Designing a minibinder against a Paenibacillus endospore appendages core domain-containing protein

Target sequence, possibly a single domain of the protein: MVADSNFSCCSQVTYVQDQVCIPLNIVAVATAITQDLYRLNVNPLNLYVSGTILVAAAPAGRVLTVNFFLGGPTGTLIETDTLTIGTALAFTKTGFDTIQLEVAAGVGITPNITGELCVTPRYAISS

Starting binder, 79 residues: GSEEEEVIEEDVENDEAADAAAAALIREHLGDRPTLIDSDSDDDEIVLALRKDGVTALLRIRRLSGTRRRATFVVRRRN

In silico complex, binder last:
Amino acid sequence: MVADSNFSCCSQVTYVQDQVCIPLNIVAVATAITQDLYRLNVNPLNLYVSGTILVAAAPAGRVLTVNFFLGGPTGTLIETDTLTIGTALAFTKTGFDTIQLEVAAGVGITPNITGELCVTPRYAISS
Amino acid sequence: GSEEEEVIEEDVENDEAADAAAAALIREHLGDRPTLIDSDSDDDEIVLALRKDGVTALLRIRRLSGTRRRATFVVRRRN
């Protein structure tokens, strides 16, 4: 171990993090649709990703879910969460590379689905 | 390779009819839960780019006059 590179306690994991925020503005239709919101460009193993998903506006009565996949949107579904308009969903997860929004079929199509997705992937570089 | 294109156009009397036509066209040609590639809207029109399996589509709903709308659906299928 190079002494000048490690000033914390006896065991250290160093993380590099890059926050990305993506505005959401999605036109709804009455049928169910999906949209891929975020895809990691690196190997997701041992990668911690934290973030928030805010839906600021959406058509009334439409069920909105976020799906987390490993291996792209046709890969393995890791977790599904229901989104509530006006409330942010916060998450910290590992083992996924894809975040997909799903809009269930329904009658309301206005207003557009608006909001923001922010993700902060944390890469371990000393472990 | 072999790729077929179909253009479907419907003039409808109001927003509700346009919404129903759009939903019917998407369900008929793309089925359930297609992937939205991109969407855009302004005061005069909405445009959606959609995909499911080997089918891609562009849906445009454009204002004509008063409450009348034109739904244009361009669908391409790989054989």
């Amino acid at each position: 171990m190079v002494a000048d590179s490690n000033f914390s306690c006896c065991s250290q994991v160093t993380y590099v993090q890059d926050q990305v925020c993506i505005p959401l503005n999605i036109v709804a239709v009455a049928t169910a649709i999906t949209q891929d919101l975020y895809r990691l460009n690196v190997n997701p193993l041992n990668l911690y990703v934290s973030g928030t998903i805010l839906v600021a506006a959406a058509p009334a009565g439409r069920v909105l879910t976020v799906n987390f996949f490993l291996g792209g949107p046709t890969g393995t579904l890791i977790e599904t969460d229901t989104l509530t308009i006006g409330t942010a969903l916060a998450f910290t997860k590992t083992g996924f590379d894809t975040i997909q929004l799903e809009v269930a079929a329904g009658v309301g199509i206005t207003p557009n689905i608006t909001g923001e997705l922010c993700v902060t992937p944390r890469y371990a570089i000393s472990s | 390779g072999s790729e077929e294109e179909e253009v479907i156009e419907e003039d409808v009397e109001n927003d509700e009819a346009a919404d129903a036509a759009a939903a019917a066209l998407i369900r008929e040609h793309l089925g359930d839960r297609p992937t939205l590639i991109d969407s855009d809207s302004d005061d005069d029109e909405i445009v959606l780019a959609l995909r499911k399996d080997g089918v891609t589509a562009l849906l445009r709903i454009r204002r004509l006059s008063g409450t009348r709308r034109r739904a244009t659906f361009v669908v391409r299928r790989r054989n």

The site on this Paenibacillus protein centres on target residues Asn25 to Gln35, two stretches of strand joined by a loop, with target Gln100, Glu102, Ile109 and Asn112 nearby. The binder's second strand makes backbone hydrogen bonds to target Thr34, while its first helix and third strand lean on target Val27, Val29 and Thr31 in the loop. Every structure and outcome here is computed, and none has been measured.

Each design is made from, and compared with, the best one so far, called the incumbent. All changes are to the binder.

1. What follows from Arg33Ser + Asp40Glu, when Arg33 rests on target Thr34 and forms a salt bridge with target Glu102, and Asp40 only grazes target Val27? Predicted affinity falls, and the starting binder stays. Ser33 makes a backbone hydrogen bond with target Ala32 but has no salt bridge, while Glu40 remains peripheral. The missing charge pair is the likelier cause, though the changes are not separated.

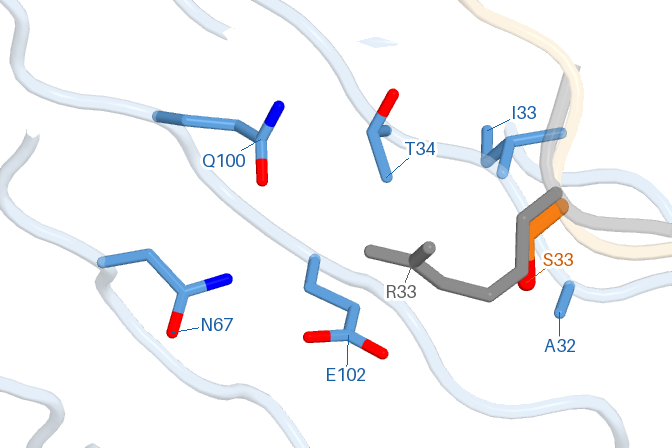
Arg33Ser, with the old side chain in gray, the new one in orange, and target residues, including Ala32, Thr34 and Glu102, in blue. Each close-up shows one of several predicted models, with close polar atoms joined by dashes; a bond that most other predictions lack is treated as absent in the text.

2. Binder Ile26 lies against target Val29 and Thr31, while binder Leu36 covers target Ile33 and Gln35 and bonds to the backbone of target Thr34. How does Ile26Arg + Leu36Pro fare? The predicted loss is large, and the binder can no longer be placed reliably. Either change could be responsible: arginine brings charge to a largely nonpolar contact, and proline lacks the amide hydrogen used in strand pairing.

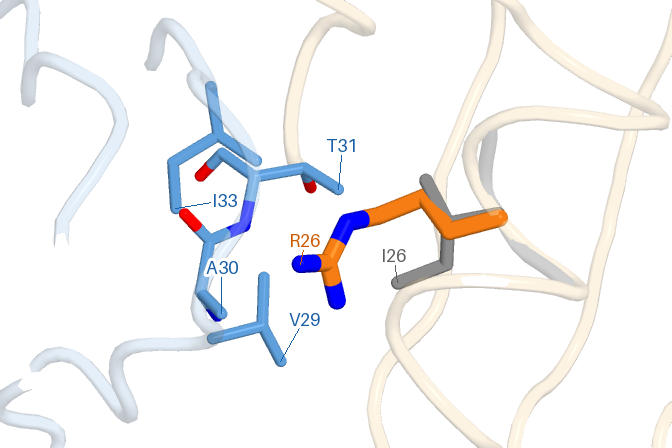
Ile26Arg, overlaid on the incumbent's pose, beside target Val29 and Thr31.

3. What about Leu36Glu + Asp40Glu, replacing the leucine on target Ile33 and Gln35 and the aspartate at the edge of target Val27? Predicted affinity is far lower, with no dependable arrangement of the complex. A carboxylate probably suits the hydrophobic surface of target Ile33 poorly, although Glu40 may contribute.

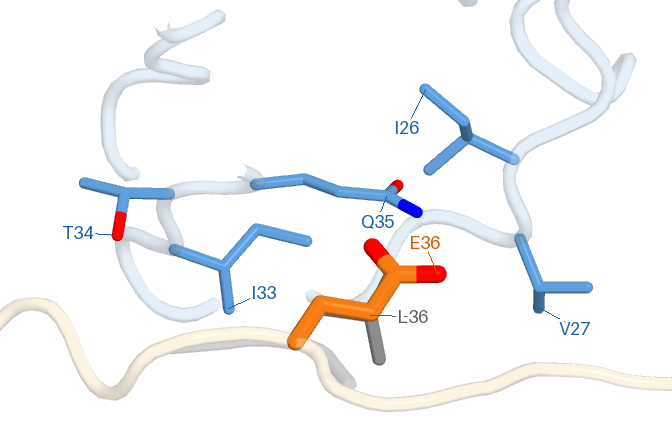
Leu36Glu, overlaid on the incumbent's pose, near target Ile33 and Gln35.

4. Binder Arg33 pairs with target Glu102, and binder Ser39 touches target Val27 and hydrogen bonds to its backbone. Where does Arg33His + Ser39Ala lead? Predicted affinity falls steeply, leaving the binder's position uncertain. Histidine is shorter than arginine and mostly neutral, and alanine has no hydroxyl, so two polar interactions may be lost together.

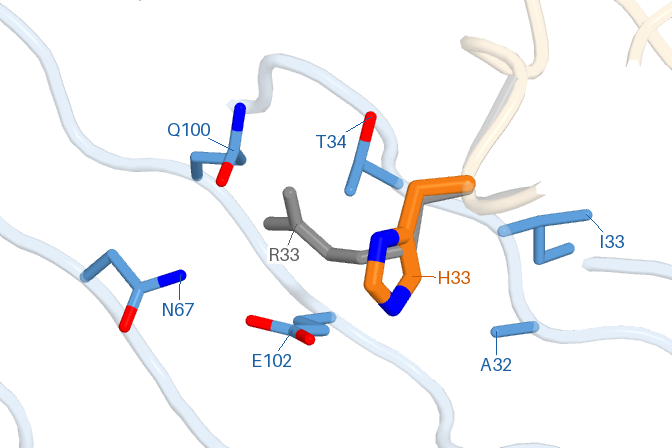
Arg33His, overlaid on the incumbent's pose, with target Thr34 and Glu102.

5. What does Leu36Met + Ile37Leu do, given that Leu36 sits on target Ile33 and Gln35 and Ile37 only brushes the latter? Predicted affinity rises, and this design becomes the incumbent. Met36 keeps target Ile33 and the backbone bond to target Thr34, but lets go of target Gln35. Leu37 has no consistent partner, and binder Leu48 loses touch with target Val29. These contacts do not explain the gain.

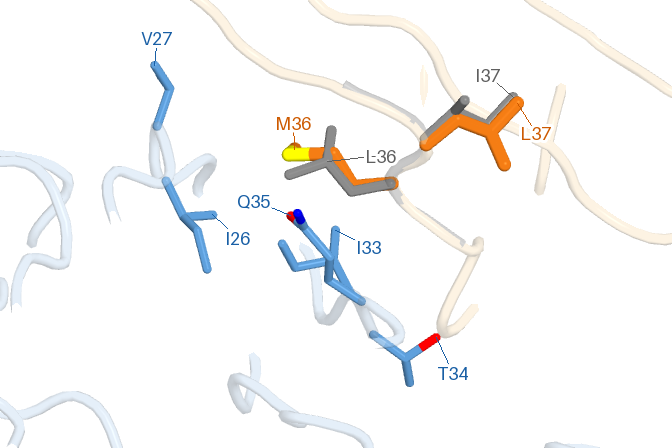
Leu36Met + Ile37Leu beside target Ile33, Thr34 and Gln35.

6. Binder Asp32 lies in a loop and hardly reaches target Ala32. Does Asp32Asn matter? It brings a large predicted loss, and no trustworthy complex emerges. So faint a contact offers little explanation. Since asparagine is similar in size but neutral, the charge may be what counts, perhaps by shaping the binder's loop.

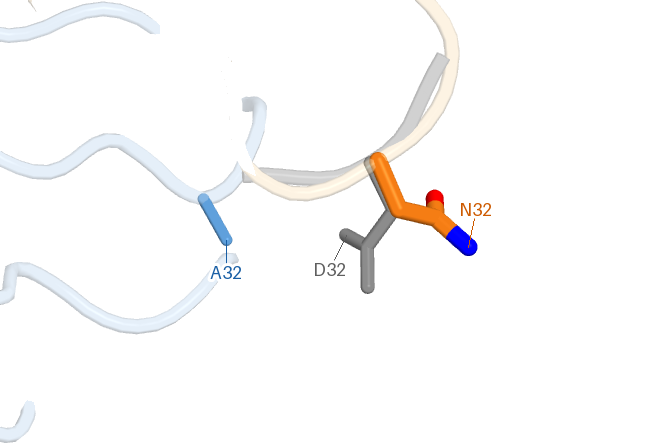
Asp32Asn, overlaid on the incumbent's pose, next to target Ala32.

7. In the incumbent, Arg33 bonds to the backbone of target Ala32 and pairs with target Glu102, while Ser41 hydrogen bonds to target Asn112. What comes of Arg33Lys + Ser41Ala? Predicted affinity is about the same, so neither change is kept. Lys33 retains the salt bridge and lies against target Ala32 and Glu102, while Ala41 merely skims target Val27. Lysine apparently supplies the necessary charge, and the serine's bond looks dispensable.

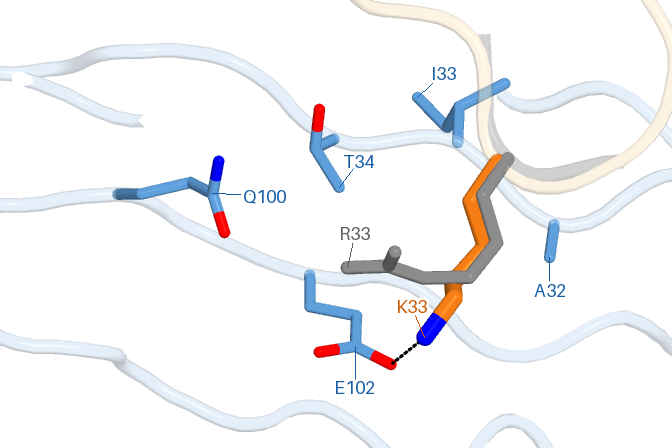
Arg33Lys with target Ala32, Thr34 and Glu102.

8. What happens with Pro34Ser, where the proline rests on target Ile33 and shares a backbone hydrogen bond with target Thr34? There is a predicted gain, and Ser34 joins the incumbent. Its backbone bonds to both target Ala32 and Thr34. Binder Asp32 also gains a backbone bond to target Ala32, binder Arg33 settles against that alanine, and binder Met36 reaches target Gln35. Serine has the amide hydrogen that proline lacks, which probably lets the strands pair over a longer stretch.

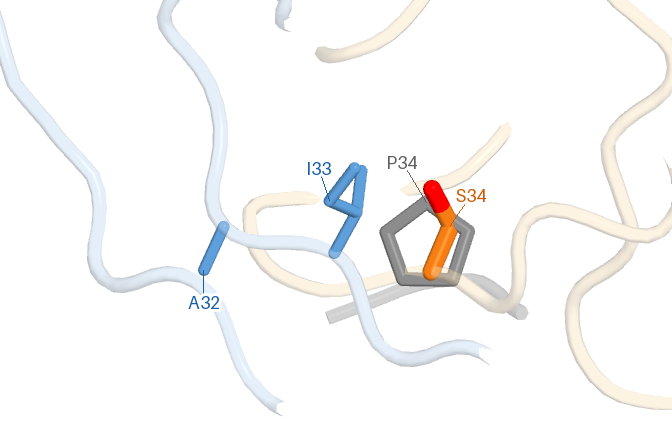
Pro34Ser alongside target Ala32 and Ile33.

9. Binder Met36 now covers target Ile33 and Gln35. What is the effect of restoring leucine with Met36Leu? Predicted affinity holds roughly level, and the incumbent keeps methionine. Leucine makes the same contacts, including the backbone bond to target Thr34. The two seem interchangeable here, which suggests that Ile37Leu mattered in design 5, although position 34 has changed since then.

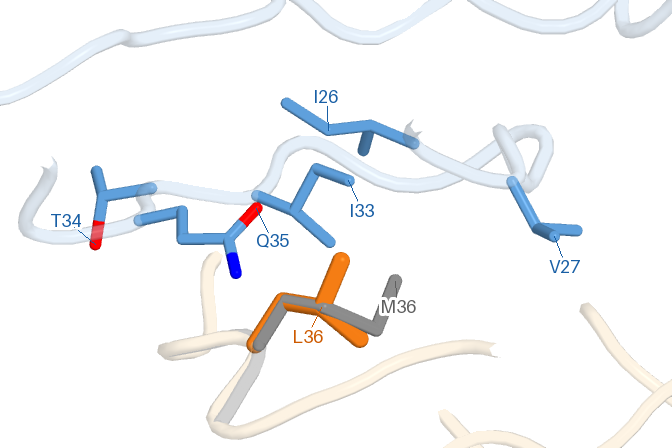
Met36Leu against target Ile33, Thr34 and Gln35.

10. With binder Asp32 now bonded backbone to backbone with target Ala32, how does Asp32Trp turn out? Predicted affinity is much lower, and the binding geometry is unresolved. Tryptophan could in principle make the same backbone bond. As both a small and a bulky neutral replacement fare badly, losing the carboxylate is a more plausible cause than size alone.

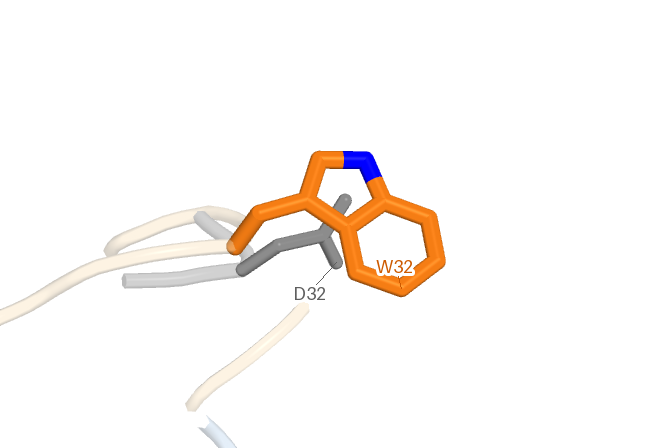
Asp32Trp, overlaid on the incumbent's pose, with no target residue near enough to draw.

11. What should we expect of Met36Gln, where methionine lies across target Ile33 and Gln35? Predicted affinity falls sharply, and the binder has no clear placement. Glutamine is about as long as methionine but ends in a polar amide, so this patch appears to need hydrophobic character as well as reach.

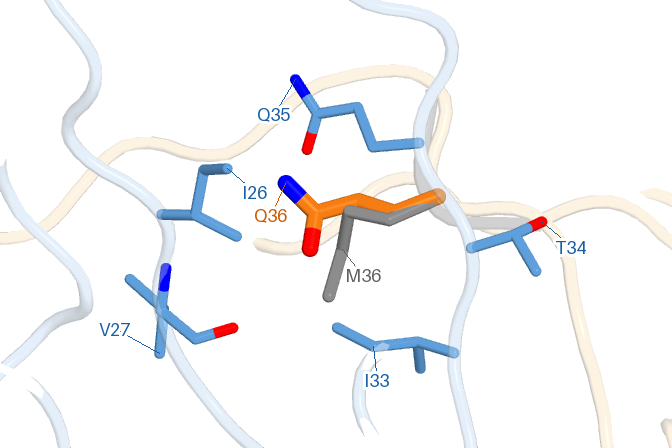
Met36Gln, overlaid on the incumbent's pose, near target Ile33 and Gln35.

12. Binder Arg33 leans on target Ala32 and forms its salt bridge with target Glu102. What does Arg33Tyr yield? The result is a large predicted loss, with new contacts too uncertain to describe. An aromatic ring offers packing surface, but presumably cannot stand in for a positive charge opposite the glutamate.

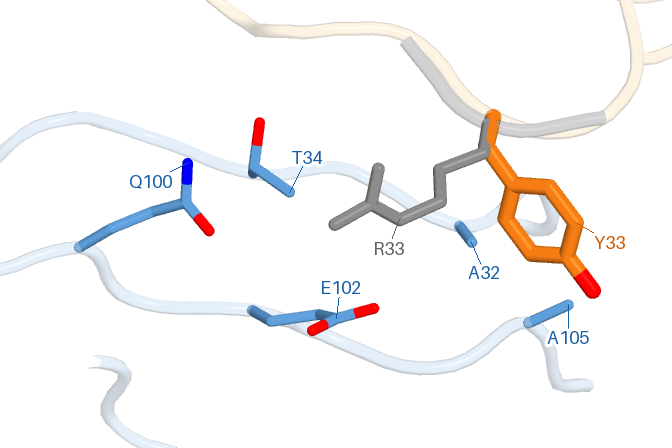
Arg33Tyr, overlaid on the incumbent's pose, among target Ala32, Thr34 and Glu102.

13. How about Ala23Gly + Met36Leu, when Ala23 lightly touches target Ala30 and Thr31, and Met36 covers target Ile33 and Gln35? Predicted affinity is far lower, yet both positions keep their contacts. Met36Leu alone is neutral in design 9, which points to the glycine. Its flexibility may destabilize the binder's first helix, a cost that the contacts would not show.

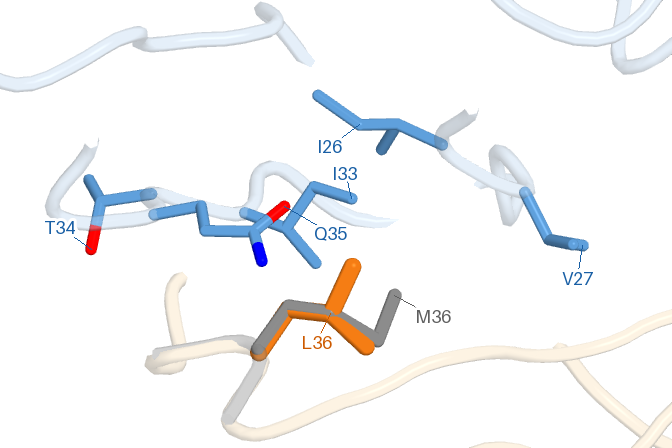
Met36Leu with target Ile33, Thr34 and Gln35.

14. Binder Asp19, in the same helix, rests against target Ile109. Which way does Asp19Ile move things? Predicted affinity falls a long way, and no reliable complex is found. Two isoleucines might seem a natural match, so the old contact does not explain this. The aspartate may serve the helix or the binder's charge balance.

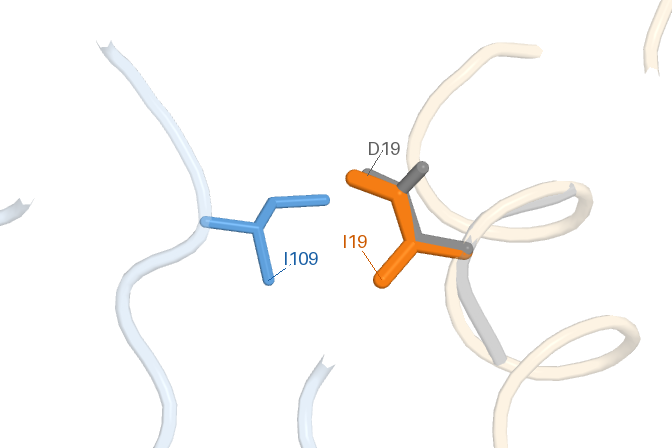
Asp19Ile, overlaid on the incumbent's pose, beside target Ile109.

15. What does Thr35Val do to a position that hydrogen bonds to target Thr34? It causes a large predicted loss, with the binder's placement in doubt. Valine has nearly the shape of threonine but carries a methyl in place of the hydroxyl, so the missing hydrogen bond is the likely reason.

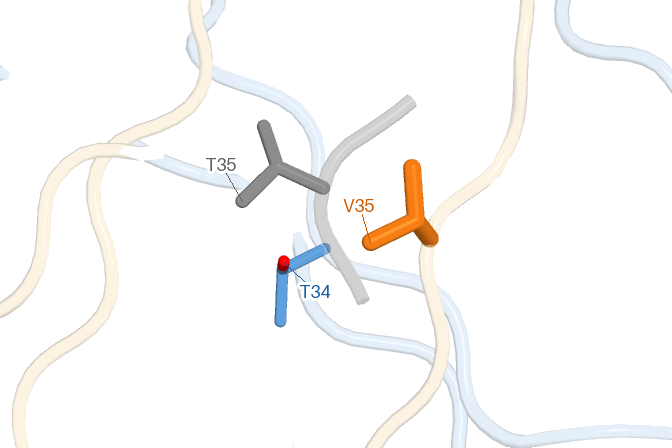
Thr35Val next to target Thr34.

16. Binder Arg27 lies on target Thr31, and binder Met36 on target Ile33 and Gln35. What results from Arg27Ile + Met36Ile? Predicted affinity is much lower. Ile27 still meets target Thr31, and Ile36 keeps target Ile33 and its backbone bond but misses target Gln35. Branching close to the backbone may fit position 36 poorly, or the arginine's charge may matter; this design cannot distinguish the two.

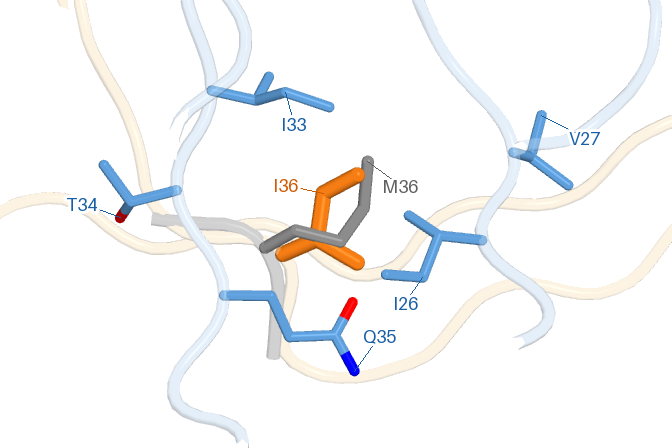
Met36Ile beside target Ile33, Thr34 and Gln35.

17. Binder Ser34 pairs through its backbone with target Ala32 and Thr34. How does the complex respond to Ser34Asp? The predicted loss is large, and no settled binding mode remains. Aspartate also has an amide hydrogen, so that alone seems insufficient. It is a poor strand former, and its charge may be unwelcome so close to the target.

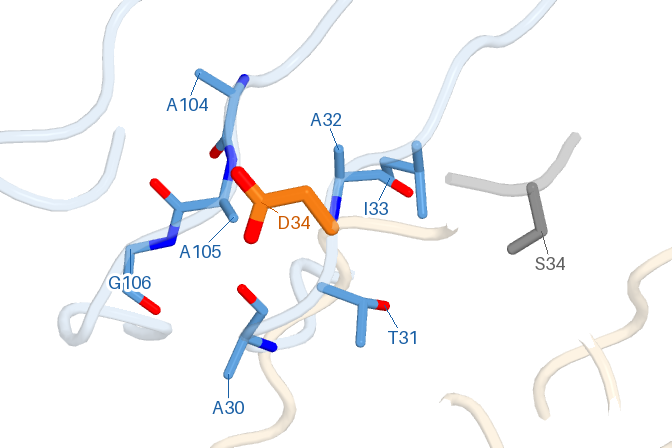
Ser34Asp, overlaid on the incumbent's pose, near target Thr31, Ala32 and Ile33.

18. What of Arg33Met, replacing the arginine that touches target Ala32 and pairs with target Glu102? Predicted affinity falls heavily, and the new contacts cannot be assigned with confidence. Methionine is long and flexible but uncharged. Set beside the tolerated lysine, it supports the inference that this position needs a positive charge.

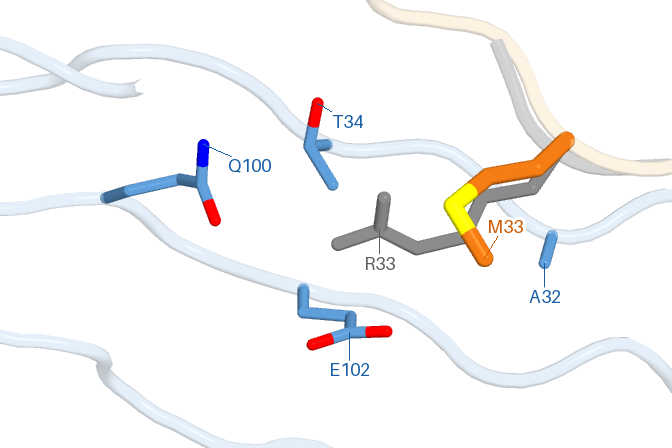
Arg33Met, overlaid on the incumbent's pose, with target Ala32 and Glu102.

19. Binder Ser41 hydrogen bonds to target Asn112, and binder Leu48 sits against target Val27. What does Ser41Ala + Leu48Met bring? Predicted affinity is essentially unchanged, and the incumbent stands. Ala41 only brushes target Val27 and Asn112, while Met48 spans target Val27 and Val29. Both changes may be neutral, or the added packing may offset the lost bond.

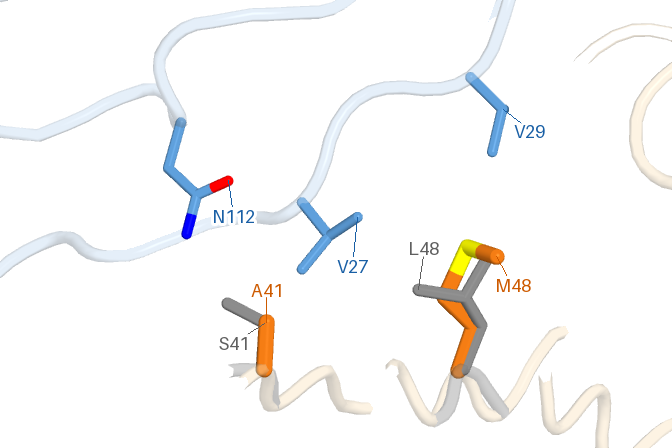
Ser41Ala + Leu48Met with target Val27, Val29 and Asn112.

The best binder overall is design 8, which carries Pro34Ser + Leu36Met + Ile37Leu. Its predicted affinity is far higher than that of the starting binder, and its interface is modelled with confidence.

Final sequence: GSEEEEVIEEDVENDEAADAAAAALIREHLGDRSTMLDSDSDDDEIVLALRKDGVTALLRIRRLSGTRRRATFVVRRRN

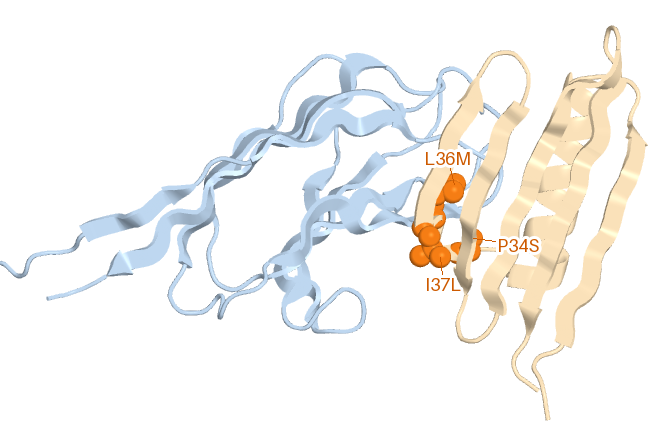
The whole final complex, with the target in pale blue, the binder in pale orange, and the side chains changed by Pro34Ser + Leu36Met + Ile37Leu as orange spheres.

What, then, does this target want? The predictions favor a binder whose residues 32 to 36 pair with the backbone of target Ala32 and Thr34. Along that stretch they favor aspartate at 32, arginine or lysine at 33 to meet target Glu102, serine at 34, threonine at 35 to hydrogen bond with target Thr34, and methionine or leucine at 36 to cover target Ile33 and Gln35. Leucine at 37 may help indirectly.

Around that strand, the favored binder sets hydrophobic Ile26 on target Val29 and Thr31, and Ile46 and Leu48 on target Val27. It also keeps its own Asp19, Ala23, Arg27 and Ser39, although the evidence for the last two comes only from paired changes. Binder positions 41 and 48 appear to allow alanine and methionine, respectively.

The predictions argue against proline in the pairing strand, glycine at binder position 23, a neutral residue at 33, aspartate at 34, valine at 35 and a polar side chain at 36. They also discourage replacing binder Asp19 or Asp32, however modest their contacts look.